An aspartate in a glycine-rich loop, with a hydrophobic isoleucine beside it, marks this site on the DUF2190 family protein. A second loop, rich in threonine and serine, and several strand residues complete the surface that a nanobody (VHH) is modelled to bind. All structures and binding outcomes described here come from computation, not from measurement.

Target sequence: MAAPNIVNVATITAKTDTLKLTGTSAVALLSNAASSGKVLKVNSLVVANIDGTSAATITVGIYPQDDIGGTPVLLASTISVPADASLVVIDKNMGLYLEEDTSIGVTASAADDLACTITYEELS

Starting nanobody: AVQLQASGGGFVQPGGSLRLSCAASGFTFSNFAMGWFRQAPGKEREFVSYIESIDGTTYYEDSVKGRFTISRDNSKNTVYLQMNSLRAEDTATYYCAALVRGADYYDESYYGYWGQGTQVTVSS

Residues are numbered sequentially along each chain, not by an antibody scheme. In the starting model, the binder's Val100 and Tyr113, in CDR3, rest against that aspartate, Asp67, and Phe32 in CDR1 lies against target Ile68. On the other loop, target Ser25 hydrogen-bonds to Glu52 and Ser53 of CDR2, while target Thr22 meets Ala103 of CDR3. This design is the first lead.

## Mutant 1: Ser53Gly

The binder's Ser53 sits against target Ser25 and hydrogen-bonds to it through both backbone and side chain. Substituting glycine is expected to enhance affinity greatly, and this mutant becomes the current lead.

Gly53 retains only the backbone hydrogen bond, so the contacts alone do not explain the gain. Glycine may let CDR2 turn with less strain or fit more closely against the target loop.

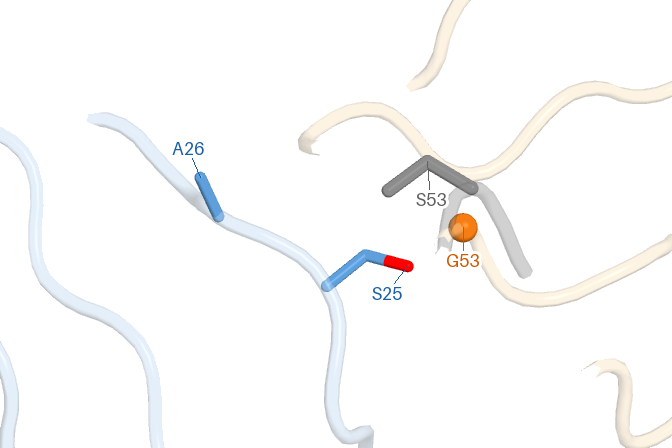
Ser53Gly is shown with the old side chain in gray, the new residue in orange, and target Ser25 and Ala26 in blue. Only one of the repeated predictions is pictured each time, with dashes for its possible hydrogen bonds; only those that persist from model to model count as bonds in the text.

## Mutant 2: Phe32Val

In CDR1, valine replaces the aromatic ring that lies against target Ile68. The mutant is a better predicted binder, and Val32 is carried forward with Gly53.

Val32 only grazes target Ser25 and Ile68, and the binder's Ala33 loses a backbone hydrogen bond to Ser25. However, Val100 of CDR3 now reaches Ile68, and its neighbour Arg101 settles against target Asp67. Removing the ring probably gives CDR3 room to close on this loop.

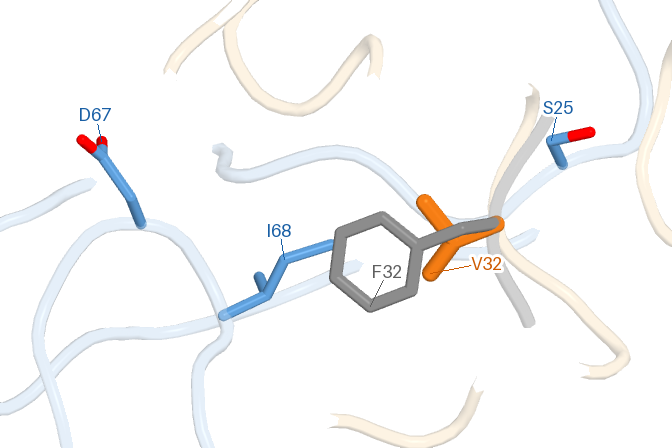
Phe32Val is shown with target Ser25, Asp67 and Ile68.

## Mutant 3: Gly26Leu

Gly26 in CDR1, which shares a backbone hydrogen bond with target Gly70, becomes leucine. This mutant comes out far behind the current lead in the prediction and is set aside.

The hydrogen bond disappears, and leucine offers little contact in return. Such a close approach of two backbones may depend on the small size or conformational freedom of glycine.

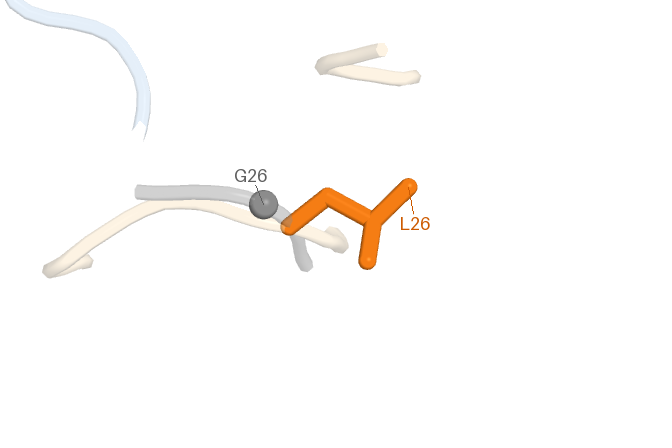
Gly26Leu is shown, with no target residue near enough to be drawn.

## Mutant 4: Val100Lys

Val100 in CDR3 pairs its backbone with that of target Ala28 and nestles against Asp67 and Ile68. Lysine here is expected to reduce affinity sharply, so valine stays.

Lys100 keeps the backbone bond and forms a salt bridge with Asp67, but gives up Ile68. The binder's Arg101 loses its own salt bridge and packing with Asp67, and Ala103 no longer rests on target Thr22. New backbone hydrogen bonds from binder Ala33 and Gly102, to Ser25 and Thr22 respectively, do not compensate. Lysine appears to displace an existing charge partner while sacrificing a hydrophobic contact.

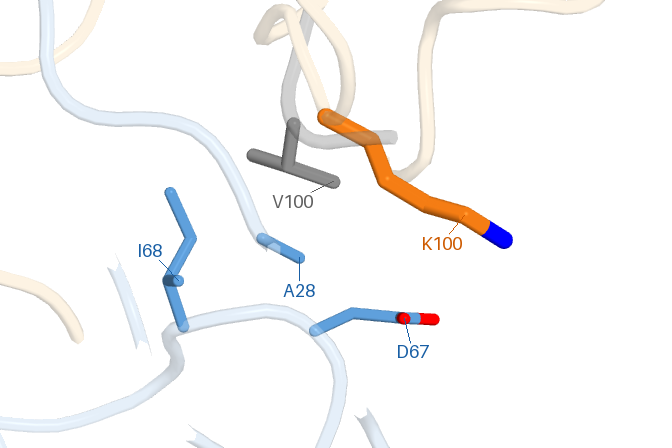
Val100Lys is shown with target Ala28, Asp67 and Ile68.

## Mutant 5: Glu52Asn and Arg101Leu

Glu52 in CDR2 hydrogen-bonds to the backbone and side chain of target Ser25, while Arg101 in CDR3 makes the salt bridge to target Asp67. Changing them to asparagine and leucine gives a much poorer predicted binder, and neither is kept.

The mutant cannot be placed reliably on the target. Asparagine may be too short to reach Ser25, and leucine cannot pair with a charge, but their effects cannot be separated here.

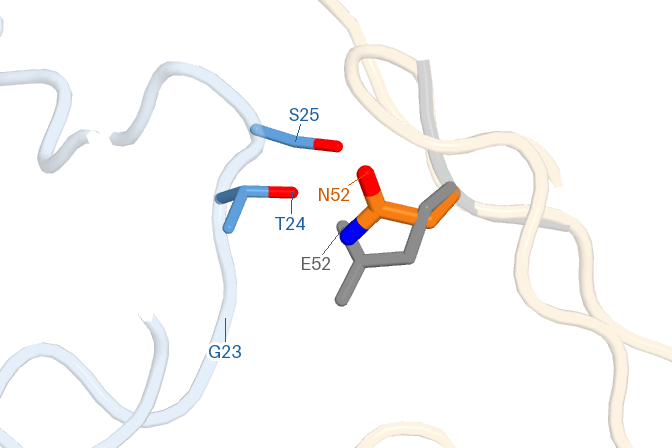
Glu52Asn is shown with the mutant laid onto the current lead's pose, beside target Gly23, Thr24 and Ser25.

## Mutant 6: Ile54Thr

Threonine replaces Ile54, a CDR2 residue that only brushes target Thr24, Ser25 and Thr107. Predicted affinity is essentially unchanged, and the current lead keeps isoleucine.

Thr54 lies against Thr24 and hydrogen-bonds to its backbone. The new bond may simply repay the cost of taking water away from the polar groups, leaving no net benefit.

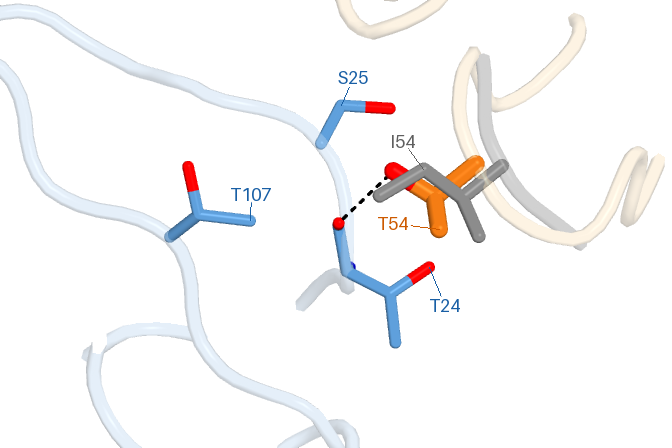
Ile54Thr is shown with target Thr24, Ser25 and Thr107.

## Mutant 7: Glu52Arg

This substitution reverses the charge of binder Glu52, the hydrogen-bonding partner of target Ser25. The mutant falls far behind in the prediction and is dropped.

No dependable binding geometry emerges. A carboxylate accepts hydrogen bonds from backbone amides and hydroxyls, whereas arginine is a bulkier donor, so it probably suits this loop in neither chemistry nor size.

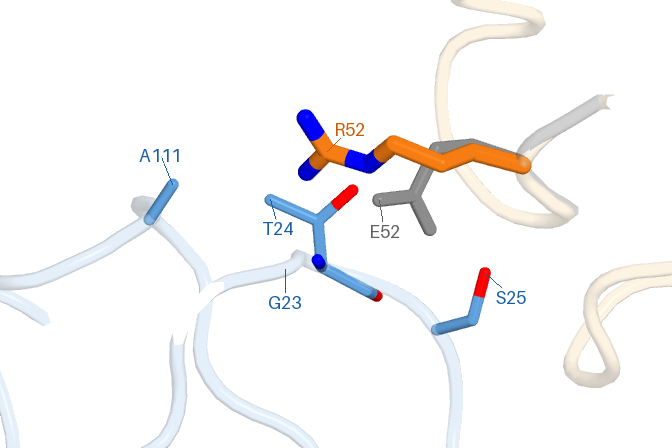
Glu52Arg is superimposed on the current lead's pose, with target Gly23, Thr24, Ser25 and Ala111.

## Mutant 8: Val100Trp

Tryptophan takes the place of binder Val100, which contacts target Ala28, Asp67 and Ile68. The change is expected to reduce affinity greatly, and the current lead stands.

The modelled complex is too uncertain for its contacts to be read. The space that holds valine is probably too small for an indole ring, so hydrophobicity alone is not enough.

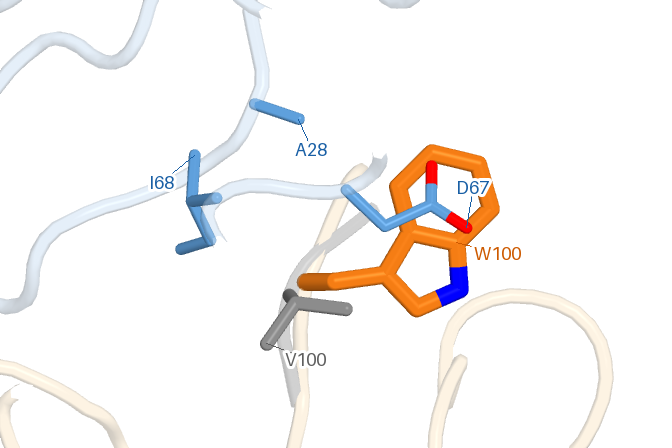
Val100Trp is shown with target Ala28, Asp67 and Ile68.

## Mutant 9: Glu52Leu

Here binder Glu52, with its hydrogen bonds to target Ser25, gives way to a nonpolar residue of similar size. The result is a poorer predicted binder and is not retained.

Leu52 scarcely reaches Ser25, and the binder's Arg101 loses its packing against target Asp67, although binder Tyr105 gains a hydrogen bond to the backbone of target Gly23. The likely cost is the missing carboxylate, whose bonds leucine cannot make.

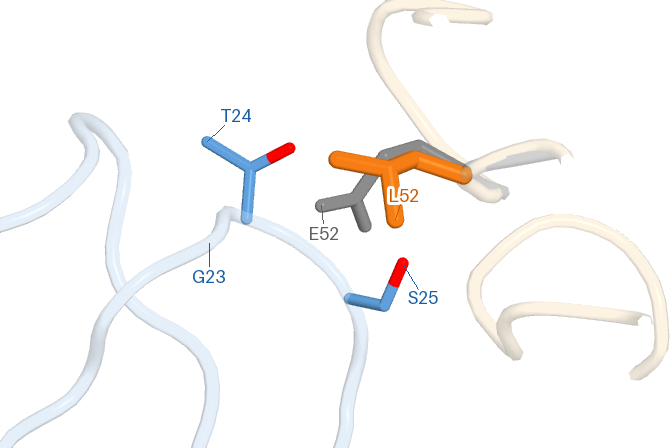
Glu52Leu is shown with target Gly23, Thr24 and Ser25.

## Mutant 10: Phe27His

Phe27 in CDR1 makes only glancing contact with target Ile68, Gly69 and Gly70. With histidine in its place, the mutant comes out behind in the prediction and is not carried forward.

His27 lies against Gly69 and hydrogen-bonds to the backbones of target Asp67 and Gly69. Binder Val32 gains contact with Ile68, and binder Tyr113 trades a bond to the backbone of target Asp66 for one to Asp67. Yet the binder also loses the Gly26 bond to Gly70 and the packing of Arg101 against Asp67. The new interactions seem to disturb a more favorable arrangement.

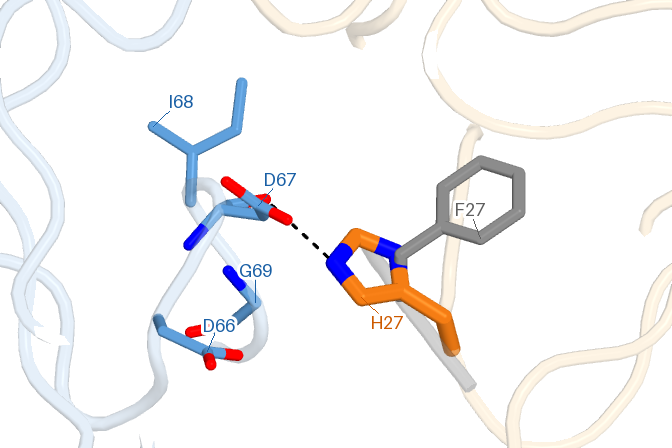
Phe27His is shown with the old binder laid onto the new pose, beside target Asp66, Asp67, Ile68 and Gly69.

## Mutant 11: Glu52Lys and Asp55Thr

Two acidic CDR2 residues change together: Glu52, bonded to target Ser25, becomes lysine, and Asp55, bonded to target Thr24, becomes threonine. This is a far poorer predicted binder, so both acids remain.

The model finds no trustworthy placement. Losing two carboxylates plausibly undoes the hydrogen-bond network on this loop. That agrees with the other substitutions at position 52, but leaves the effect of Asp55Thr itself unknown.

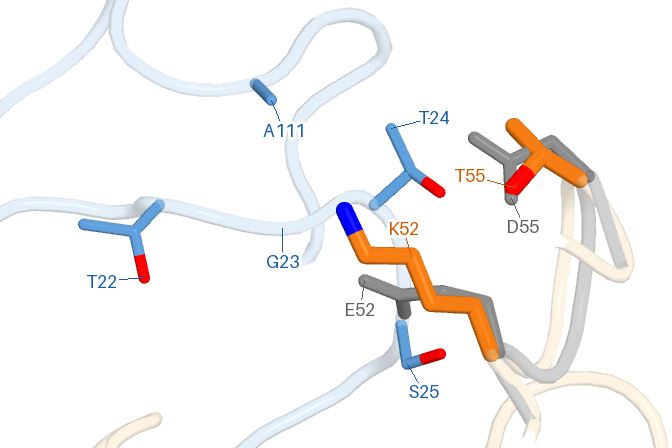
Glu52Lys and Asp55Thr are overlaid on the current lead's pose, with target Thr22, Gly23, Thr24, Ser25 and Ala111.

## Mutant 12: Phe27Ile and Asn31Phe

In CDR1, isoleucine replaces Phe27, which skims target Ile68 to Gly70, and phenylalanine replaces Asn31, whose backbone bonds to that of target Ala26. Together the substitutions are expected to enhance affinity, and both enter the current lead.

Ile27 touches its loop as lightly as phenylalanine does. Phe31 preserves the backbone bond and adds packing against target Pro72. Aromatic rings sit well on proline, making this a plausible source of the gain, although neither substitution is tested alone.

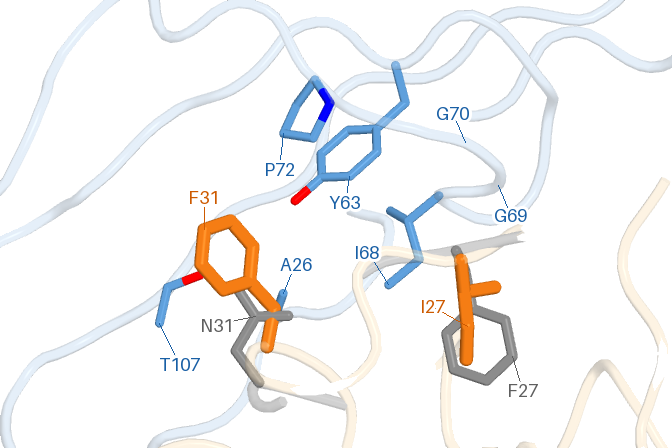
Asn31Phe and Phe27Ile are shown with target Ala26, Tyr63, Ile68, Gly69, Gly70, Pro72 and Thr107.

## Mutant 13: Gly26Thr and Gly102Tyr

Two binder glycines acquire side chains: Gly26, bonded to the backbone of target Gly70, and Gly102 in CDR3, in faint contact with target Val27. The prediction puts this mutant far behind the current lead, which keeps both glycines.

Thr26 maintains the backbone bond, and Tyr102 reaches target Leu19. However, binder Thr28 loses its backbone bond to Gly70, while binder Phe31 and Arg101 lose their packing against target Pro72 and Asp67. Added bulk at either position may shift the loops out of place.

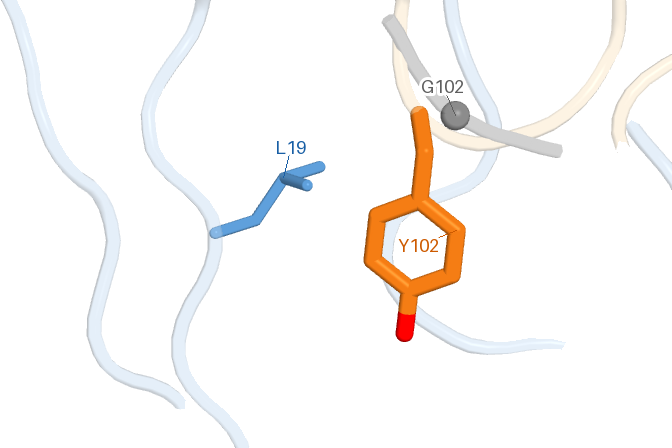
Gly102Tyr is shown with target Leu19.

## Mutant 14: Tyr113Asn

Tyr113 in CDR3 lies against target Asp67 and hydrogen-bonds to the backbones of Asp66 and Asp67. Shortening it to asparagine is expected to reduce affinity, so tyrosine is retained.

Asn113 makes no lasting contact with the target, and binder Arg101 loses its packing against Asp67. Asparagine can form hydrogen bonds, but apparently lacks the reach that the ring gives to tyrosine's hydroxyl.

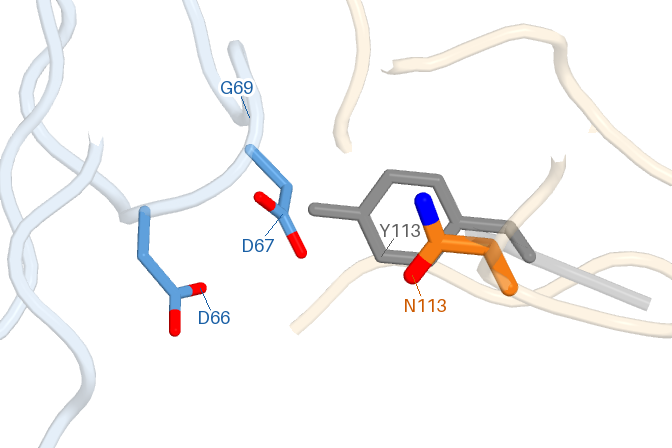
Tyr113Asn is shown with target Asp66, Asp67 and Gly69.

## Mutant 15: Gly102Ile and Tyr113Asp

Within CDR3, isoleucine replaces Gly102, near target Val27, and aspartate replaces Tyr113, the partner of target Asp66 and Asp67. The mutant is a much poorer predicted binder and is discarded.

Ile102 meets target Leu19 and Lys20, but Asp113 finds no stable partner. Binder Glu52 and Arg101 lose their packing against target Gly23 and Asp67. The acidic loop may repel aspartate, and bulk at position 102 may displace CDR3, though the share of each is unresolved.

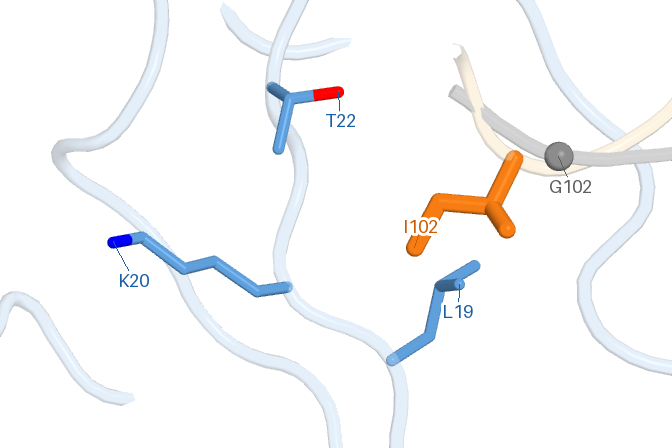
Gly102Ile is shown with target Leu19, Lys20 and Thr22.

## What the target asks of a binder

The best design in the series is mutant 12, which carries Phe27Ile, Asn31Phe, Phe32Val and Ser53Gly and is a far better predicted binder than the starting nanobody.

Final sequence: AVQLQASGGGFVQPGGSLRLSCAASGITFSFVAMGWFRQAPGKEREFVSYIEGIDGTTYYEDSVKGRFTISRDNSKNTVYLQMNSLRAEDTATYYCAALVRGADYYDESYYGYWGQGTQVTVSS

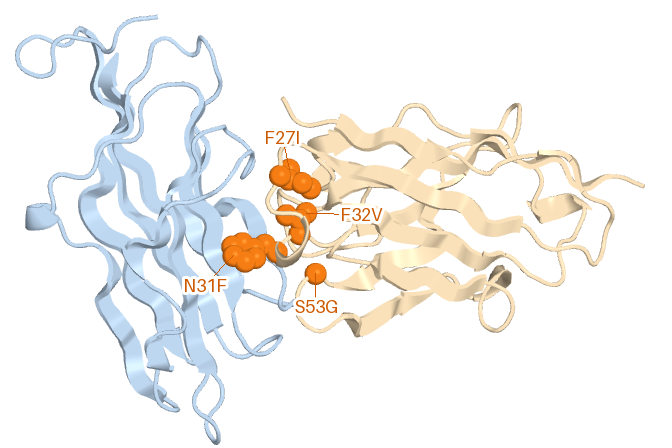
The whole final complex is shown with the target in pale blue, the binder in pale orange, and the side chains that differ from the start as orange spheres.

At the target loop from Thr22 to Ser25, the predictions favor hydrogen-bond acceptors on a compact CDR2. Glutamate outperforms every alternative tried at binder position 52, glycine is preferred to serine at 53, and Asp55 bonds to target Thr24. Position 54 accepts isoleucine or threonine.

Around target Asp67 and Ile68, they favor a small hydrophobic residue at binder position 100 and the long, hydroxyl-tipped ring of Tyr113, with Arg101 supplying the salt bridge. In CDR1, they favor valine over phenylalanine at 32, glycine at 26, and the combination of Ile27 with an aromatic Phe31 against target Pro72. Backbone hydrogen bonds complete the interface, linking binder Gly26 and Thr28 to target Gly70, Phe31 to Ala26, Val100 to Ala28, and Ala103 to Thr22.

The predictions disfavor removing the binder's carboxylate at 52, placing a positive charge or large ring at 100, shortening Tyr113, putting histidine at 27, and adding bulk at 26. Bulk at 102 is also suspect, though it is tested only alongside other substitutions. On this target, a new contact is of little predicted value when it costs those already in place.